Fitting an antibody to a DUF2283 protein

A glutamate sits on a strand of the DUF2283 domain-containing protein from an Acidimicrobiia bacterium, and three consecutive residues of an antibody loop all hydrogen-bond to it. It belongs to an acidic site, interspersed with hydrophobic side chains, that is the target of our antibody Fv. Every structure and binding effect here is a model prediction, so experiments might show something different.

The target sequence: MIFSYDYDADALYIEITDSPVARTRQFDEGTMVDLDESGEVVGIEVLRPARAWPLKVIRASYELPDGDARILDSLWAQDPPRPYPFTRPPAFVS

The starting design: VH: EVQLVESGGGLVQPGGSLRLSCAASGFTFSSFYMVWVRQAPGKGLEWVAFITNFGGDTYYADTMKGRFTISRDNSKNTLYLQMNSLRAEDTAVYYCTRSQHFFSNFEVWGQGTLVTVSS VL: DIQMTQSPSSLSASVGDRVTITCSASSSINFLYWYQQKPGKSPKPWIYRRSNLASGVPSRFSGSGSGTDFTLTISSLQPEDFATYYCQHSGYYSLTFGQGTKVEIK

Predicted complex (target, then binder):
């Protein structure tokens, strides 16, 4: 599983597989799931991923690899929440 | 057939304004993010602005920020680019393109509309 | 902003040649896209997410690379492959294109 995060846009892509994308399903404005020809998840795009985005609904709709699902639960779906890693880096002094 | 058709380009003086339109057909417009990309004569491609499918998020290249405004009207299947305070370096063919989401390629491109900024 | 630098800016090659175009990013990136553009035409999607061919792209095209260095390769150049190729990054700070690589007939 590979994370790609654009700090200026506050946009995240969670890549599950490197398969070709056959179709995309939108879960809300800013949450997209890319699917391969078999209907398996290729990746998830989330705009403003600190918000309450529908990870639980996505996990109910699609089976993710167990290791990947655990990592996503540790970042967003746990109670209490764990430290959130997708933030703008501090400005450099120089 | 999926089509994007730009219009509204023309000759304008520096400091002037233009509004570009992009008419979409052959697909569900509200299911796609929309993008403006430009190409100065004999030069490479430069992205301009990006808008989500319902307009909740907009993004601009730094050189256009504060001068250009991207918008869409999903009821008319139309994307817009309002360009203000135009400069000679804004002279380009402006392409409308669609994207499935932010981290995606630009799938379908219009034929472009030429904007010429000259005294 | 992430700078995308393509090399070479132009090249001349014969039909049947193996052609390699490189795209270098000023910082590490995960996603790189390639476009083909012929004179007077709009760009066409060519390769997405590093190595996936867009629909209708011949199998003689391939993409590879990671981190800061990416390549587009044509295993055996055909007459219809003479065009300008652009790389594009969508991520870190902004959307950017490389300056393009023009592939010409020798």
């Amino acid at each position: 599983m590979i994370f790609s995060y654009d700090y200026d846009a506050d946009a995240l892509y969670i890549e599950i597989t490197d398969s070709p994308v056959a179709r995309t399903r939108q879960f809300d404005e800013g949450t997209m799931v890319d699917l391969d020809e078999s209907g398996e998840v290729v990746g998830i795009e989330v705009l403003r991923p600190a918000r309450a985005w529908p990870l639980k609904v996505i996990r109910a709709s699609y089976e993710l690899p167990d290791g990947d699902a655990r990592i996503l639960d540790s970042l967003w779906a746990q109670d209490p929440p764990r430290p959130y890693p997708f933030t703008r880096p501090p400005a450099f002094v120089s | 057939e999926v089509q994007l058709v730009e219009s509204g380009g023309g000759l304008v003086q520096p400091g002037g304004s233009l509004r570009l339109s992009c008419a979409a057909s052959g697909f569900t417009f509200s299911s796609f993010y929309m993008v403006w990309v430009r190409q100065a004569p004999g030069k490479g491609l430069e992205w301009v602005a990006f808008i989500t499918n319902f307009g909740g998020d907009t993004y601009y290249a730094d050189t256009m920020k504060g001068r250009f405004t991207i918008s869409r009207d999903n009821s008319k299947n139309t994307l817009y680019l309002q360009m203000n305070s135009l400069r000679a370096e804004d002279t380009a063919v402006y392409y409308c393109t669609r994207s499935q989401h932010f981290f995606s390629n630009f799938e379908v491109w219009g034929q472009g509309t030429l904007v010429t900024v000259s005294s | 902003d992430i700078q995308m630098t393509q090399s070479p800016s132009s090249l001349s090659a014969s039909v049947g040649d193996r052609v390699t175009i490189t795209c270098s990013a000023s910082s590490s990136i995960n996603f790189l896209y390639w476009y083909q553009q012929k004179p007077g035409k709009s760009p066409k999607p060519w390769i997405y997410r590093r190595s996936n061919l867009a629909s209708g792209v011949p199998s003689r095209f391939s993409g590879s690379g990671s981190g800061t260095d990416f390549t587009l390769t044509i295993s055996s150049l055909q007459p219809e492959d003479f065009a300008t190729y652009y790389c594009q990054h969508s991520g870190y700070y902004s959307l950017t294109f490389g300056q393009g690589t023009k592939v010409e007939i020798k």

Numbering runs sequentially along each chain rather than by an antibody scheme, and binder residues are marked VH or VL. The glutamate is target E45, met by VH H101, F102 and F103 in CDR-H3. Each round tries one swap on the working design, the best so far.

Round 1 tries VL S94D in CDR-L3, where the serine has no lasting contact with the target. How does the swap alter the interaction? The predicted interaction is essentially unaltered, so serine stays. Aspartate finds no steady partner either, which may be why it matters little.

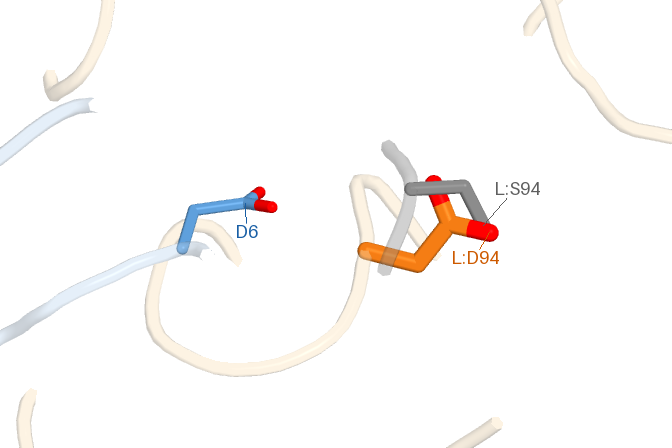
VL S94D near target D6, with the old side chain gray, the new one orange and target residues blue. Here and below, any dashes link polar atoms that lie close in one sampled model; the text goes by what most predictions agree on, which may be fewer bonds.

In CDR-H3, VH F102 rests against target D6, A9 and A11, and its backbone bonds to E45. Is VH F102D a stronger or weaker binder than the working design? Far weaker, by prediction, and it is dropped. No reliable pose emerges, but a carboxylate would probably be repelled by target D6 and E45 and be costly to bury against alanines.

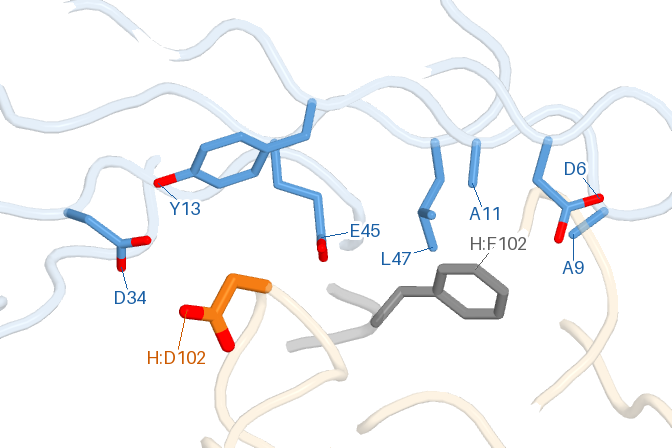
VH F102D laid onto the earlier design's pose, with target D6, A9, A11 and E45.

VH N53R replaces a CDR-H2 asparagine that hydrogen-bonds to target Q26. Does binding drop? Yes, predicted binding drops steeply, and asparagine remains. The variant cannot be placed with confidence, though a long arginine may simply not fit where a short amide does.

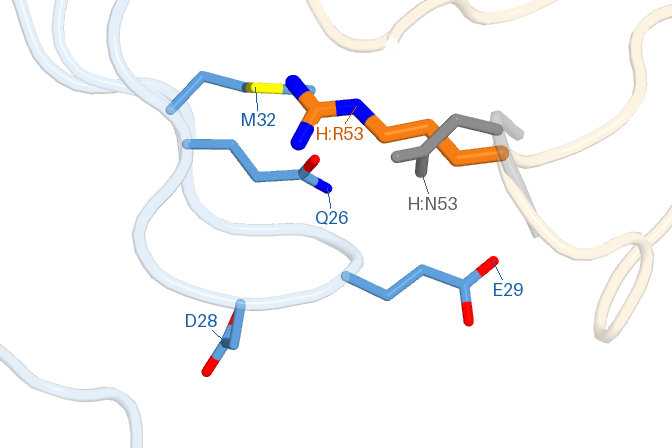
VH N53R laid onto the earlier design's pose, with target Q26, D28, E29 and M32.

VL N52, in CDR-L2, only grazes the target loop of D18, S19 and P20. Would you expect VL N52H to destabilise the complex? No, the complex is predicted to be stabilised, and the swap joins the working design. Histidine lies against all three residues and hydrogen-bonds to both the side chain and backbone of target D18. Its ring seems to supply a broader surface while remaining polar enough for this loop.

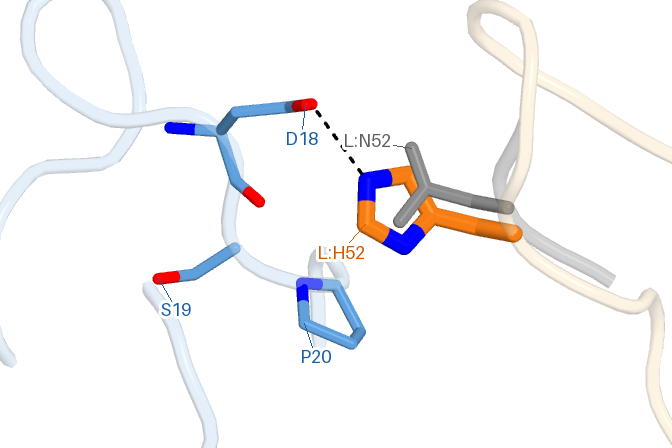
VL N52H with target D18, S19 and P20.

In CDR-L3, VL Y92 brushes target Y5 and D6. If VL Y92Q were made, would the antibody lose grip? No, its modelled grip stays about the same, and the swap is not taken. Glutamine just skims target D6, apparently trading one marginal contact for another.

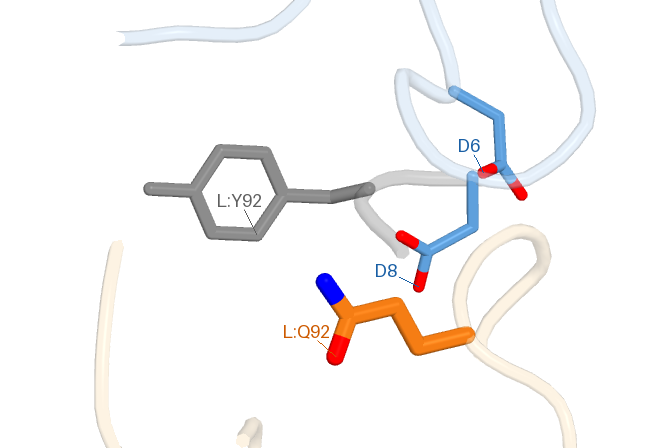
VL Y92Q with target D6 and D8, the old binder laid onto the new pose.

Round 6 returns to the ring lying on target D6, A9 and A11. How does VH F102I alter the interaction? The computed interaction is about the same, so phenylalanine stays. Isoleucine loses that packing but keeps the backbone bond to target E45. This suggests that aspartate's trouble here comes from its charge more than from the missing ring.

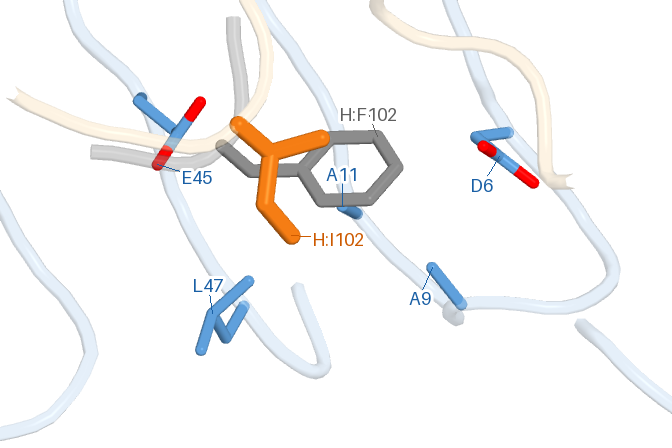
VH F102I with target D6, A9, A11 and E45.

VL Y93 in CDR-L3 leans on target Y7 and bonds through its backbone to D6. Is VL Y93Q a stronger or weaker binder? Neither, it is predicted to be about on par, and tyrosine is retained. Glutamine makes only glancing contact with target D8. The contacts don't explain why the losses cost so little.

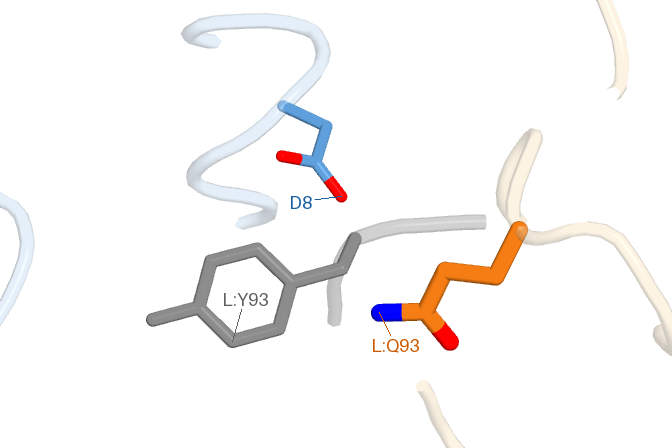
VL Y93Q with target D8, the old binder laid onto the new pose.

Over in CDR-L1, VL N30 hydrogen-bonds to target S4. Does binding drop with VL N30Y? Yes, computed binding falls sharply, and the swap is discarded. Tyrosine gives up that bond but packs against target I2 and E15 and hydrogen-bonds to E15. Those contacts don't account for the fall, although the larger ring may be awkward to accommodate.

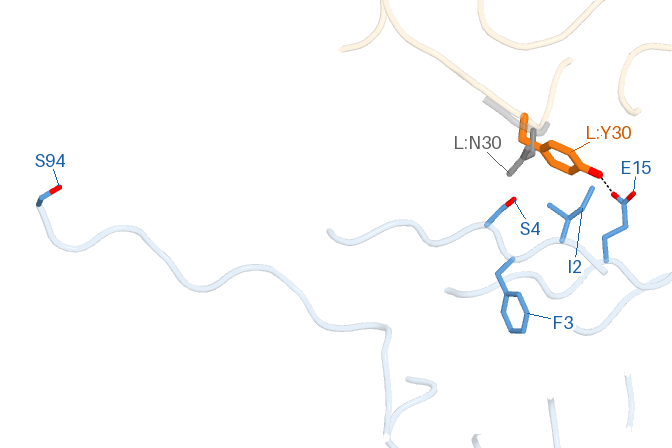
VL N30Y with target I2, F3, S4 and E15.

Next door, VL F31 sits against target Y13. Would you expect VL F31L to destabilise the complex? No, the modelled complex is stabilised, and leucine is carried forward. It touches both target S4 and Y13, while VL Y48 gains packing with target V21 and VL H52 loses its bond to the backbone of target D18. A smaller hydrophobic side chain may let VL settle more comfortably against the strands.

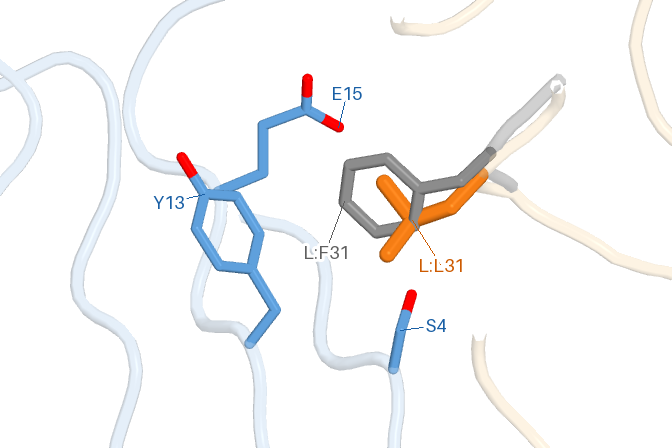
VL F31L with target S4, Y13 and E15.

The backbone of VH G55 in CDR-H2 hydrogen-bonds to target E29. Would VH G55K lose grip? No, the expected grip holds steady, and glycine stays. Lysine keeps the bond and rests against target E29 without forming a salt bridge, so the backbone probably does the useful work.

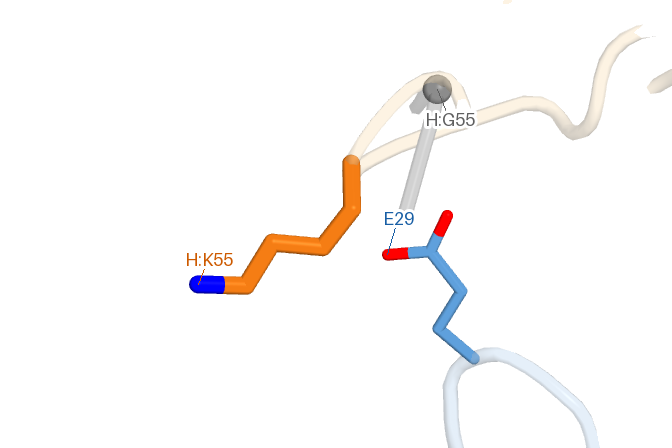
VH G55K with target E29.

VL R49 in CDR-L2 forms salt bridges with target E15 and D18 and bonds to the backbone of T17 and S19. How does VL R49P alter the interaction? The predicted interaction is greatly diminished, so arginine remains. Proline makes no lasting contact, and VL N30, L31 and Y48 each lose a contact too. Removing a positive charge from this acidic patch is the likely cause, perhaps compounded by proline's rigid backbone.

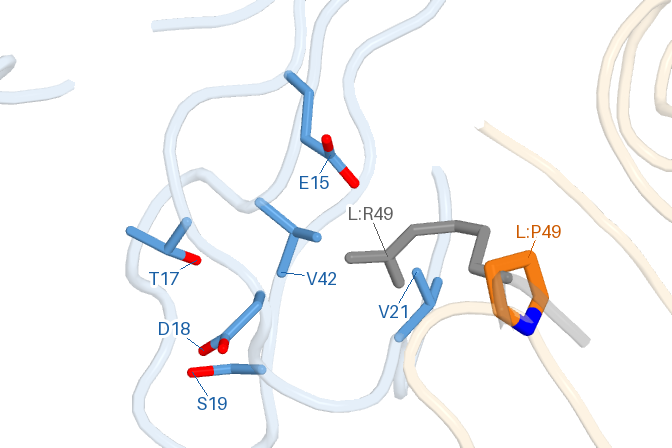
VL R49P with target E15, T17, D18 and S19.

Round 12 revisits VL Y92Q, with the tyrosine now sharing a backbone-to-backbone hydrogen bond with target Y5. Is the variant stronger or weaker than the working design? Stronger, by prediction, and it is adopted. Glutamine's backbone pairs with that of target Y7 instead, while VL N30 loses its bond to target S4. Only VL F31L has been added since the neutral result in round 5, so leucine may have changed how CDR-L3 can lie along the target.

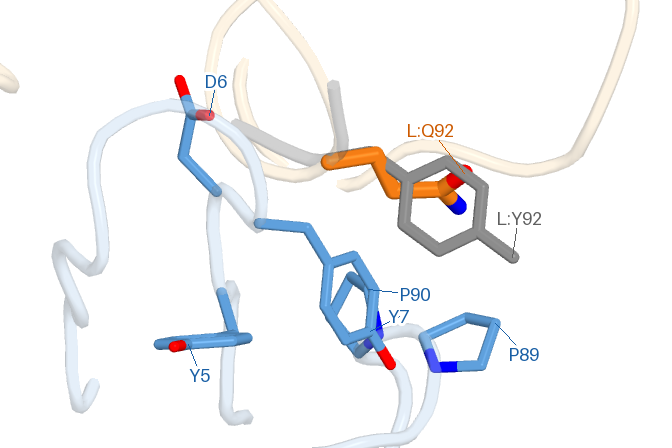
VL Y92Q with target Y5, D6 and Y7.

The neighbouring VL Y93 still rests on target Y7. Does binding drop with VL Y93M? Yes, predicted binding drops, and tyrosine stays. Methionine scarcely reaches target D6 and D8. Lost aromatic packing is a tempting explanation, but glutamine sheds it harmlessly in round 7, so the cost may depend on the updated surroundings or on methionine itself.

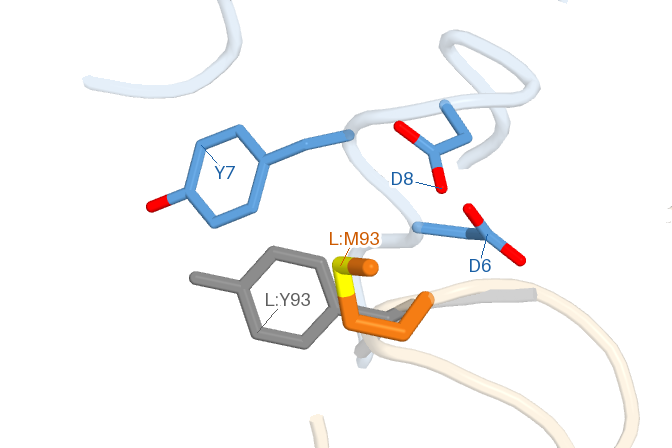
VL Y93M with target D6, Y7 and D8.

In the same loop, VL G91 pairs its backbone with that of target Y5. Would you expect VL G91F to destabilise the complex? Yes, the computed complex is less stable, and glycine is kept. Phenylalanine loses the bond and only brushes target D6. Having no side chain probably lets the loop approach closely enough to pair.

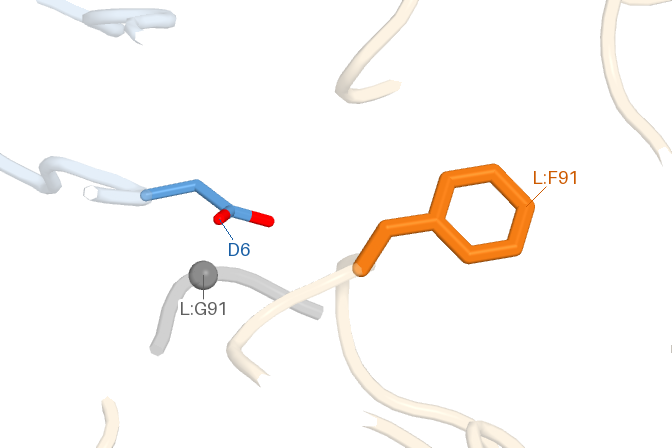
VL G91F with target D6, the old binder laid onto the new pose.

VH Y33 in CDR-H1 nestles against target M32 and L47. If VH Y33F were made, would it lose grip? No, its modelled grip is about the same, and the working design is unchanged. Phenylalanine touches the same hydrophobic pair, suggesting that the hydroxyl adds little.

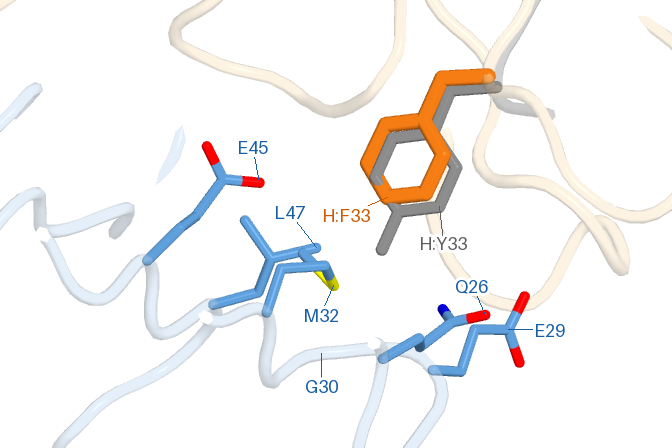
VH Y33F with target M32 and L47.

Back in CDR-H3, VH H101 packs among target Y13, M32, D34 and E45, hydrogen-bonding to both acids. How does VH H101M alter the interaction? The predicted interaction is severely diminished, and histidine stays. There is no trustworthy pose to inspect, but methionine's side chain cannot donate those bonds and would plausibly leave the carboxylates without a partner.

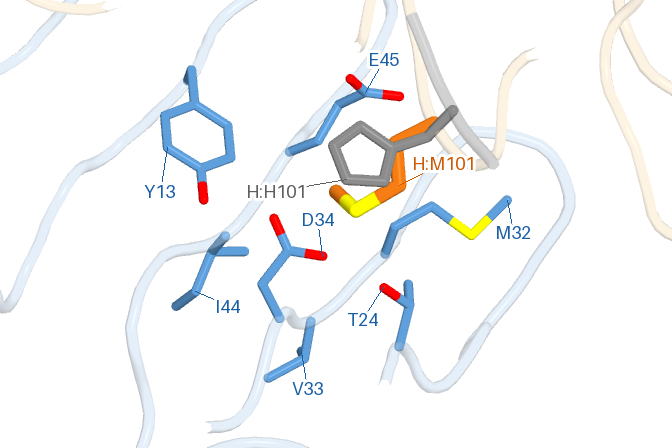
VH H101M laid onto the earlier design's pose, with target Y13, M32, D34 and E45.

The best design overall is VL F31L+N52H+Y92Q, with VH unchanged. It is predicted to bind far better than the start, and its interface is modelled with confidence.

The final design: VH: EVQLVESGGGLVQPGGSLRLSCAASGFTFSSFYMVWVRQAPGKGLEWVAFITNFGGDTYYADTMKGRFTISRDNSKNTLYLQMNSLRAEDTAVYYCTRSQHFFSNFEVWGQGTLVTVSS VL: DIQMTQSPSSLSASVGDRVTITCSASSSINLLYWYQQKPGKSPKPWIYRRSHLASGVPSRFSGSGSGTDFTLTISSLQPEDFATYYCQHSGQYSLTFGQGTKVEIK

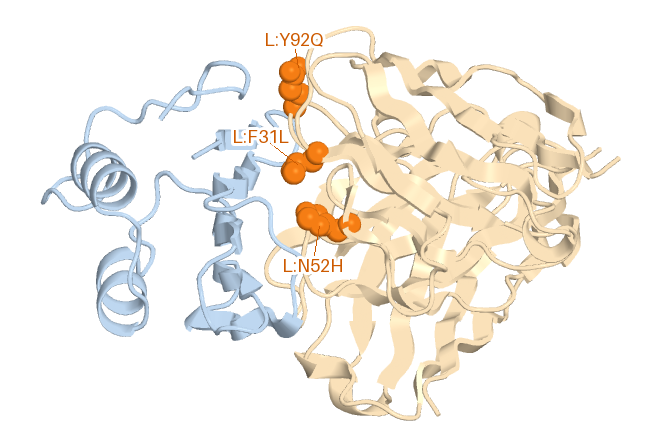
The whole final complex, with the target pale blue, the binder pale orange and the side chains of VL F31L+N52H+Y92Q as orange spheres.

The predictions favor a binder that meets this target's acids with well-placed hydrogen-bond donors and positive charges. That means histidine at VH 101 for target D34 and E45, and arginine at VL 49 for target E15 and D18. A short amide at VH 53 suits target Q26. The hydrophobic positions allow some latitude, with phenylalanine or isoleucine at VH 102 and tyrosine or phenylalanine at VH 33.

The predicted gains come from refining VL, with histidine at 52 against the target's D18 loop, leucine at 31 against target S4 and Y13 and, once that leucine is present, glutamine at 92. In that setting, tyrosine is preferred to methionine at VL 93. The predictions argue against an acid at VH 102, against removing the donors at VH 101 or VL 49, and against bulky replacements at VH 53, VL 30 or VL 91, even when a larger side chain makes new contacts.